Mutating an antibody Fv against a HicB family antitoxin

The target is a type II toxin-antitoxin system HicB family antitoxin from Betaproteobacteria.

Target sequence: MVTFMAFVRRQADGSCTVEFPDLPGCVAVAAHPEHAGALAGDELARYLAALTQFGEPIPKPSSNAQLAHDPRRGNAELVAFGIDPRLLGLAHALTYHTL

Starting Fv, with heavy (HC) and light (LC) chains each numbered sequentially: VH: EVQLQQSGAELVKPGASVKLSCTASGFTFSTPVSHWVKQRPEQGLEWIGRIFIVLGKTKYDPKFQGKATITADTSSNTAYLQLSSLTSEDTAVYYCARGWVLGYWGQGTTLTVSS VL: DIVLTQSQKFMSTSVGDRVSVTCKASQNVGERLAWYQQKPGQSPKALIYSAVYRHSGVPDRFTGSGSGTDFTLTISNVQSEDLAEYFCQQDFSTHYTFGGGTKLEIK

Predicted structure:
């Protein structure tokens, strides 16, 4: 199980953004907060599957403590997303876990 | 807020090449994938291919392999579609889209290939 | 190639009605099915991803359902601005494909 922390922000219009600081460009925008986990989990899984497909190393995830002091965080909530790396080779069966 | 602005209409001769562009603006974040889609009324929507922008890696529909070349310039947030050896079959509207699930679309670029 | 079949090319309905657009995949695509709306003279607009989830800004009257091979886009309380062509698309394979489209007329 590999865990990536995400910055989660509520927007004024009620939507949520979920950004993975360790994965440049890995961002999800959910119109409804209750869907943010599923959308972000799918975005994470697709991003990691693409890295694996192209033989690129998966970045080592930052700890909660490291990201707590990251200037990009601002007032964002830190949320953990877990993914089983053995499933990344099966792009059509991608799974994730929110912690 | 997010906008994909495509280059203007093109009128070109058979046998020539053309390069279409798609510039993204209004992002507060980067999207990792840019796609190109061809539309002719009789053929509907045809996925040409995509580029994983972070790595510069591409995937094409086999029908467009050798016809289409997709590139990106991350500094200008622009994706490109180059079409070679143009024929009347290449006359279509070409859309760019961003995101793994094609969440953002450009306005389209009309390409006309005529003698 | 994964073929997506939208068996009804044209549909007609009235404001306030409920209409369902269907899409059948030639093989199991799990939940990797999206829906797009294209109004006359406009580019496609994303409606639904992963079979059931609405994109940001899409009204609640648009709902997606199904999994595997059979998928449905349902439009409840149809509005005049829903006059469009609707396309399904699969992203199960690394080679994306689209359905042939369904044109919805509003009386």
């Amino acid at each position: 199980m590999v865990t990536f922390m995400a910055f989660v922000r509520r927007q004024a219009d009620g939507s949520c953004t979920v950004e993975f600081p360790d994965l440049p460009g890995c961002v999800a925008v959910a119109a409804h907060p209750e869907h943010a986990g599923a959308l972000a989990g799918d975005e994470l899984a697709r991003y990691l599957a693409a890295l694996t497909q192209f033989g690129e190393p998966i970045p080592k995830p930052s700890s909660n403590a490291q990201l707590a002091h990251d200037p990009r965080r601002g007032n964002a909530e830190l949320v953990a997303f877990g993914i089983d790396p053995r499933l990344l080779g099966l792009a059509h069966a991608l799974t994730y876990h929110t912690l | 807020e997010v906008q994909l602005q495509q280059s203007g209409a093109e009128l070109v001769k058979p046998g020539a090449s053309v390069k279409l562009s798609c510039t993204a603006s209004g992002f507060t974040f980067s999207t990792p994938v840019s796609h190109w889609v061809k539309q002719r009324p009789e053929q509907g929507l045809e996925w040409i291919g995509r580029i994983f922008i972070v790595l510069g890696k591409t995937k094409y529909d086999p029908k467009f392999q050798g016809k289409a070349t997709i590139t990106a310039d991350t500094s200008s947030n622009t994706a490109y579609l180059q079409l070679s050896s143009l024929t009347s079959e290449d006359t279509a509207v070409y859309y760019c889209a961003r995101g793994w699930v094609l969440g953002y679309w450009g306005q389209g670029t009309t390409l006309t290939v005529s003698s | 190639d994964i073929v997506l079949t939208q068996s009804q090319k044209f549909m007609s309905t009235s404001v306030g009605d409920r209409v369902s657009v269907t899409c059948k995949a030639s093989q199991n695509v799990g939940e990797r099915l999206a829906w797009y709306q294209q109004k006359p003279g406009q580019s496609p607009k994303a409606l639904i991803y992963s079979a059931v989830y609405r994109h940001s800004g899409v009204p609640d009257r648009f709902t997606g359902s199904g999994s595997g091979t059979d998928f449905t886009l349902t439009i409840s309380n149809v509005q005049s601005e829903d006059l469009a062509e609707y396309f399904c698309q699969q992203d199960f394979s690394t080679h994306y494909t689209f359905g042939g489209g369904t044109k919805l007329e509003i009386k």

All structures and outcomes here were computed, and none has been confirmed by experiment.

1. I'd call HC F29L, HC L55I and LC R32Y, in CDR-H1, H2 and L1, a predicted loser for binding. Neither this candidate nor the starting design had a reliable pose, so contacts could not explain it. The start remained the reference.

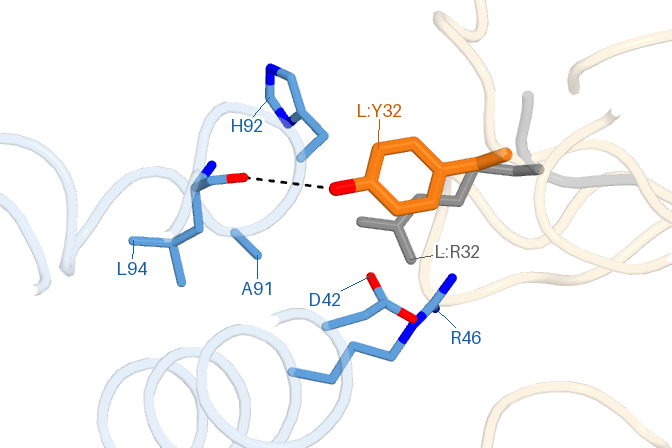
LC R32Y near target D42, R46 and H92, with the old side chain gray, the new one orange and target residues blue. In every panel, a dashed line is a polar contact in that particular model; the discussion ignores those that don't recur across predictions.

2. HC F29Y alone left the binder about as potent as the reference in the prediction. The added hydroxyl did not settle the pose, and the mutation was dropped.

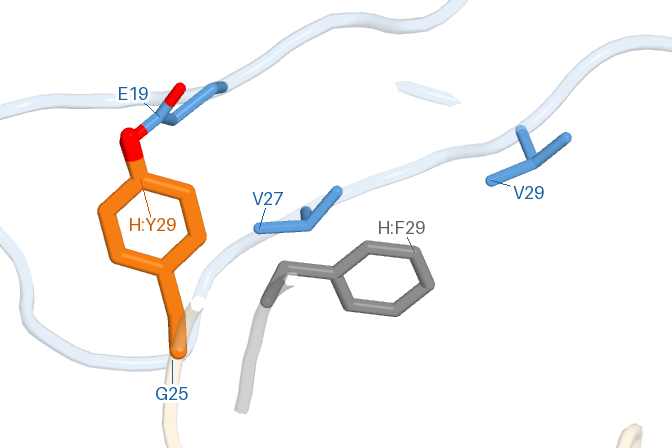
HC F29Y near target G25, V27 and V29.

3. With LC G30Y and F92Y, predicted binding outperformed the reference. A credible pose emerged, with Y30 in CDR-L1 against target H92 and Y92 in CDR-L3 grazing target Q53. Tyrosine offers histidine a ring surface that glycine lacks, which may have helped, though the mutations were not separated. Both were carried forward.

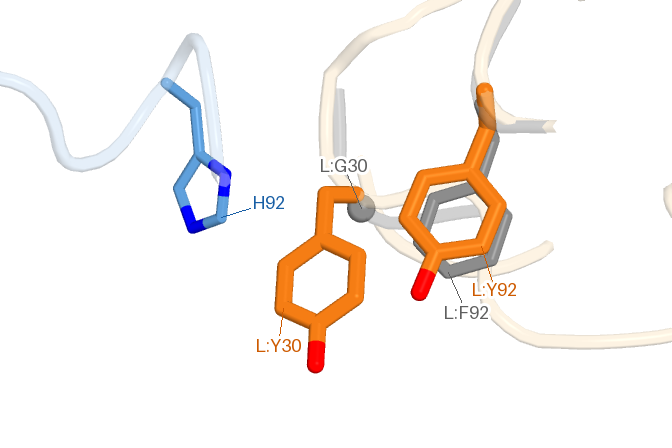
LC G30Y and F92Y with target H92, the old binder laid onto the new pose.

4. HC T58A in CDR-H2 produced roughly equivalent predicted binding. Either side chain only brushed target F54. The pose moved: HC L55, LC R32 and LC Y49 gained packing on target F54, R46 and L39 respectively, while HC R50 lost target F54 and HC K57 lost packing on target E56. The trade may have evened out, and the reference stood.

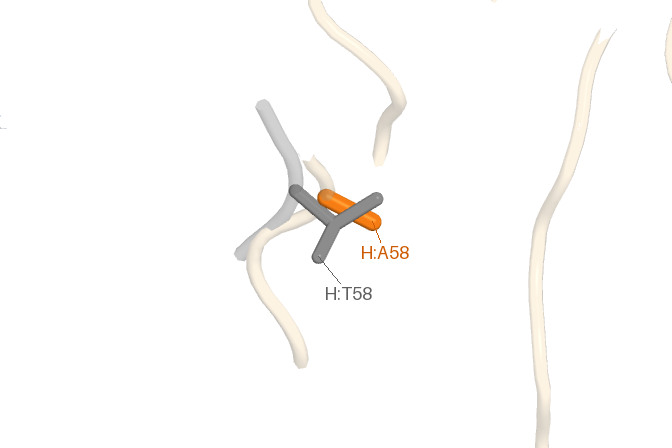
HC T58A, the old binder laid onto the new pose, with no target residue close enough to draw.

5. I'd call HC F52G with K59S, both in CDR-H2, a heavy loser for predicted binding. F52 had nestled against target Y47, A50, L51 and F54, a hydrophobic helix face, and K59 had leaned on target F54. No dependable pose survived. I suspect the missing phenyl ring, since glycine cannot cover that surface, but K59S may have contributed.

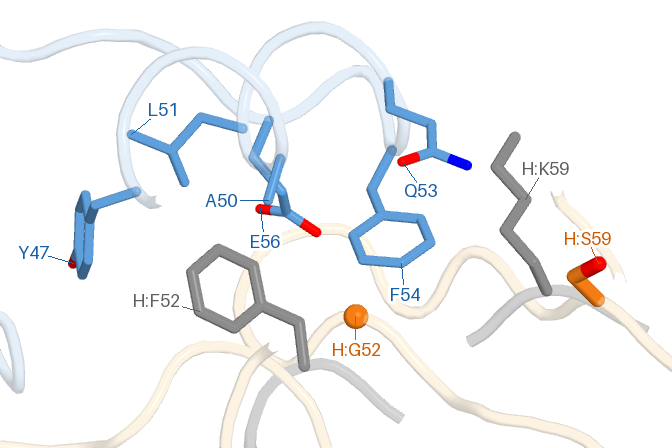
HC F52G and K59S near target Y47, A50, L51 and F54.

6. HC P32K with LC Y30G rendered the binder less potent in the prediction. HC P32 in CDR-H1 had only skimmed target E43, while LC Y30 had rested on target H92. The pose became uncertain. Removing the tyrosine is a plausible cause, though a long, charged lysine could also have fitted poorly.

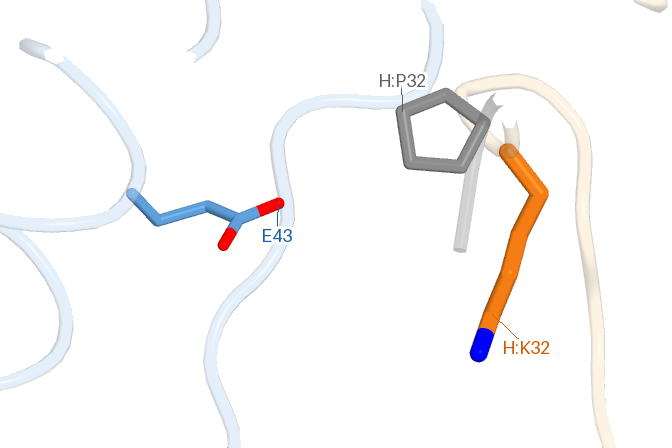
HC P32K near target E43, the variant laid onto the earlier pose.

7. The predicted binding of HC V54P with LC E31S and R54Q paralleled the reference. HC P54 kept a faint touch on target Y47 but not P24 or G25. LC S31 gave up glutamate's contact with target H92, and LC Q54 in CDR-L2 hydrogen-bonded to target H32. As the pose shifted, LC R32 gained a salt bridge to target D42 and HC K57 lost one to target E56, perhaps an even exchange. Nothing was kept.

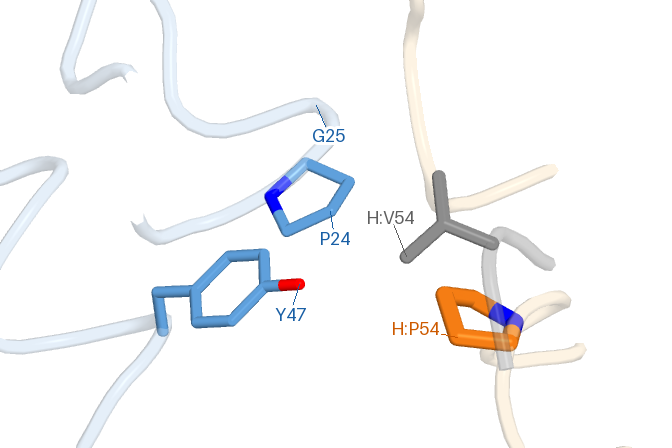
HC V54P near target P24, G25 and Y47.

8. HC F29Y, V54P and L55V together produced tighter predicted binding. Y29 lay on target V27, where phenylalanine had also reached target V29. P54 packed on target Y47, which valine had only grazed, and V55 kept leucine's contact with target E56. In the shifted pose, HC P32 met target G25 and Y47, and the D42 salt bridge again replaced the E56 one. Proline sits well on aromatic rings, but V54P had also appeared in a neutral candidate, so I credit only the combination. It became the reference.

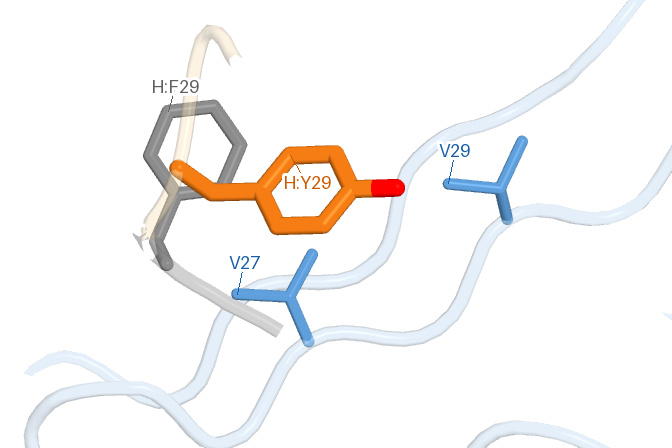
HC F29Y near target V27 and V29, the old binder laid onto the new pose.

9. I'd call HC Y29E, S30T and F52Y a big predicted loser. Y29 had covered target V27, S30 had brushed target G25 and V27, and F52 had occupied the hydrophobic helix face. Afterwards the pose was unreliable. A charge beside valine or a hydroxyl in that greasy patch could each be costly.

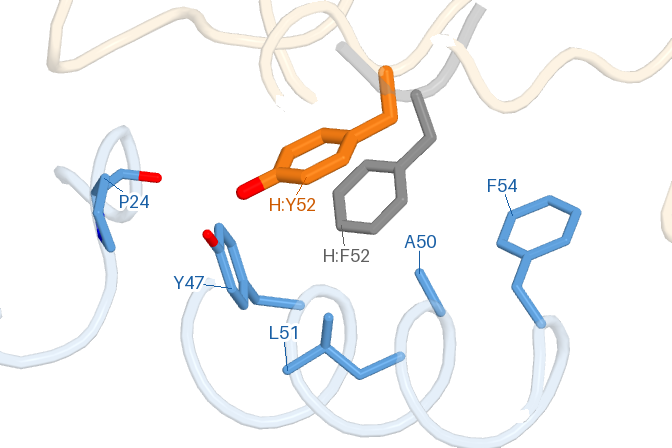
HC F52Y near target Y47, A50, L51 and F54, the variant laid onto the earlier pose.

10. HC T58A, tried on the newer reference, rendered the binder far more potent in the prediction. Threonine had made no steady contact, and alanine only grazed target F54. LC E31 gained packing on target H92 as LC Y92 lost it. These small changes don't explain the jump. The mutation was neutral in candidate 4, so its effect apparently depended on the surrounding sequence. It was kept.

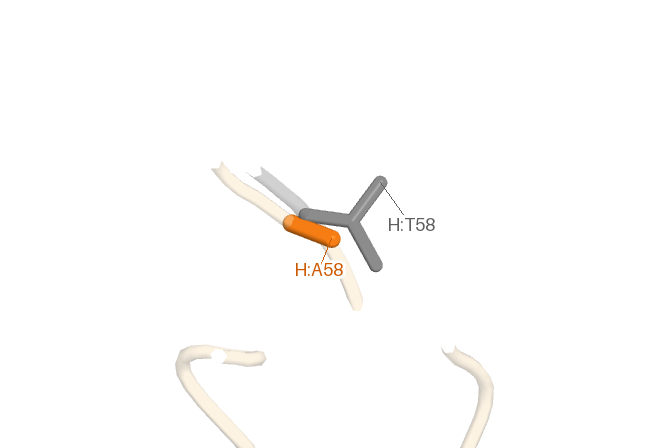
HC T58A, with no target residue close enough to draw.

11. With HC S30P and P32V, predicted binding outperformed the reference. P30 still brushed target G25 but no longer V27, and V32 took over proline's packing on target G25 and Y47. HC V55 lost target F54, and LC E31 lost target H92. Contacts don't account for the gain, though moving the proline might have shaped CDR-H1 more favorably. Both were carried forward.

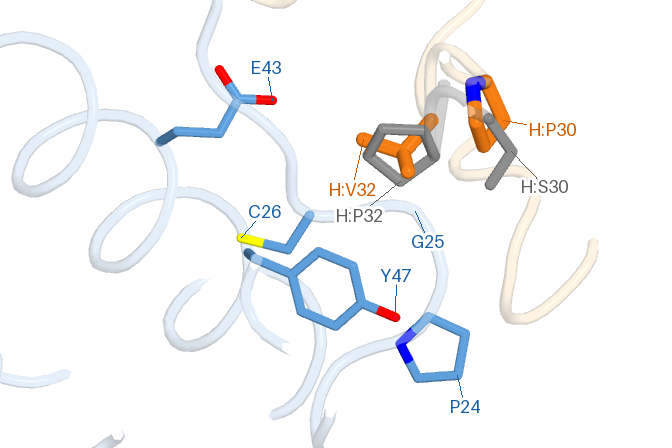
HC S30P and P32V near target G25, E43 and Y47.

12. LC Y96F in CDR-L3 produced looser predicted binding. Tyrosine had hydrogen-bonded to target R46, whereas phenylalanine made no lasting contact. HC W100 picked up target E43, but the salt bridge from LC R32 to target D42 disappeared, as did packing on target Y47 and H35. Since only a hydroxyl was removed, its bond to the arginine probably helped hold this arrangement.

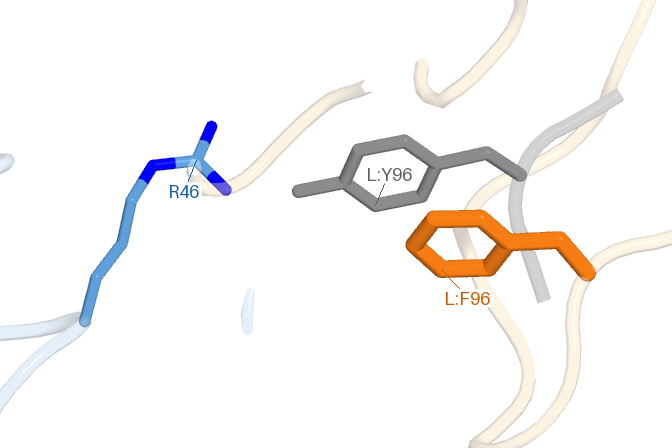
LC Y96F beside target R46.

13. I'd call LC Y30S with D91W a severe loser for predicted binding. S30 let go of target H92. D91 in CDR-L3 had formed a salt bridge with target R46, while tryptophan lay against target A93, L94 and T95 instead. The pose moved and the bridge to target D42 went too. The new packing apparently could not replace the charge pairs and the tyrosine ring.

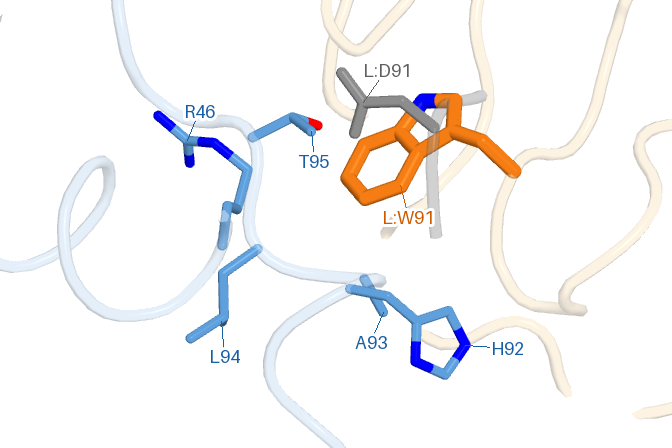
LC D91W near target R46, A93, L94 and T95.

14. HC V55T with LC Y30E rendered the binder less potent in the prediction. HC T55 touched target E56 as valine had, but LC E30 did not hold target H92. HC F52 lost target F54, and HC K57 lost the salt bridge it had regained with target E56. Every candidate that removed LC Y30 fared worse, which suggests the ring mattered, although each carried another mutation.

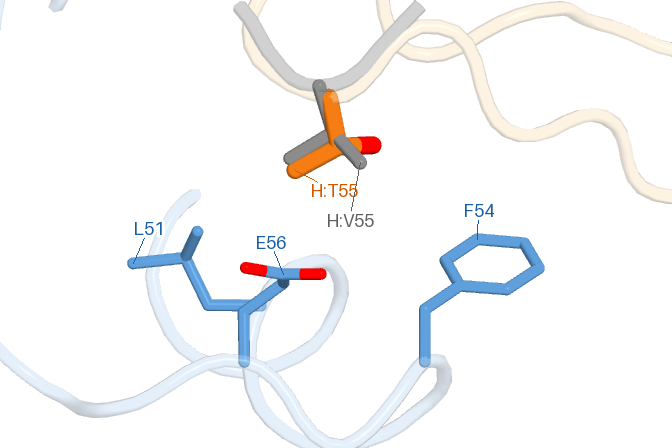
HC V55T near target L51, F54 and E56.

15. The predicted binding of HC V55K with W100E badly underperformed the reference. V55 had contacted target E56, and W100 in CDR-H3 had lain across target R46 and A50. Although both new charges looked complementary on paper, no convincing pose remained. Glutamate lacks tryptophan's broad face and may have been repelled by target D42 and E43, but the lysine cannot be ruled out.

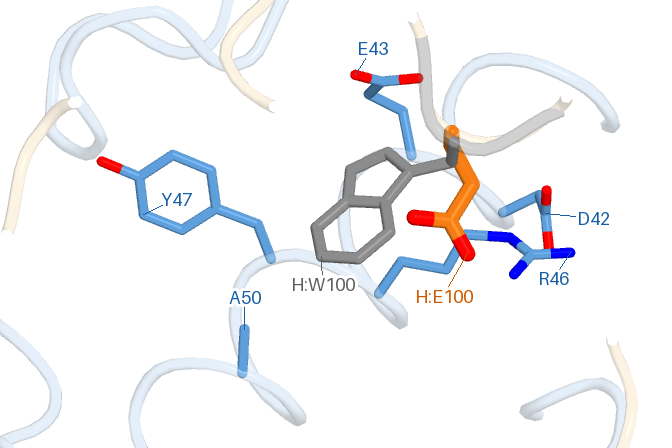
HC W100E near target D42, E43, R46 and A50, the variant laid onto the earlier pose.

Candidate 11 was the best overall, with a confidently modelled interface and far better predicted binding than the start. It carried HC F29Y, S30P, P32V, V54P, L55V and T58A, plus LC G30Y and F92Y.

Final sequence: VH: EVQLQQSGAELVKPGASVKLSCTASGFTYPTVVSHWVKQRPEQGLEWIGRIFIPVGKAKYDPKFQGKATITADTSSNTAYLQLSSLTSEDTAVYYCARGWVLGYWGQGTTLTVSS VL: DIVLTQSQKFMSTSVGDRVSVTCKASQNVYERLAWYQQKPGQSPKALIYSAVYRHSGVPDRFTGSGSGTDFTLTISNVQSEDLAEYFCQQDYSTHYTFGGGTKLEIK

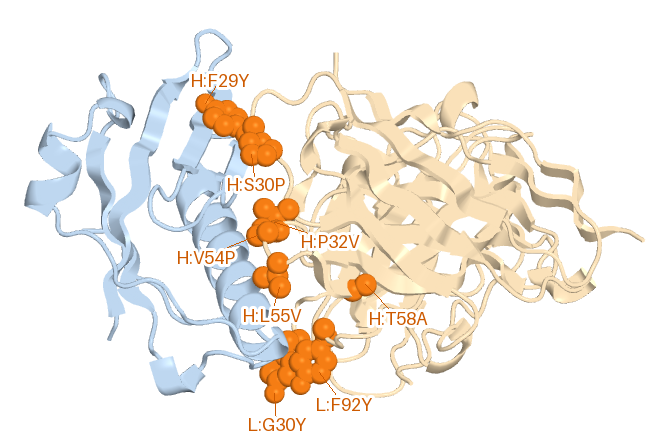
The final complex, with the target pale blue, the binder pale orange and mutated side chains as orange spheres.

For this target, the predictions favor aromatic cover of the helix: HC F52 on target Y47, A50, L51 and F54, and HC W100 on target R46 and A50. They favor compact nonpolar residues at HC 32 and 54 around target Y47, and alanine at HC 58 in the later background. Tyrosines suit the edges, with HC 29 on target T17 and V27, LC 49 on target L39, LC 53 on target H35, and LC 30 and 92 on target H92.

The favored polar contacts are LC D91 and the LC Y96 hydroxyl with target R46, LC R32 with target D42, and HC K57 with target E56. The predictions argue against removing that hydroxyl. Less directly, because those mutations came in groups, they also argue against replacing LC D91 with bulk or trading the interface aromatics for small or more polar side chains.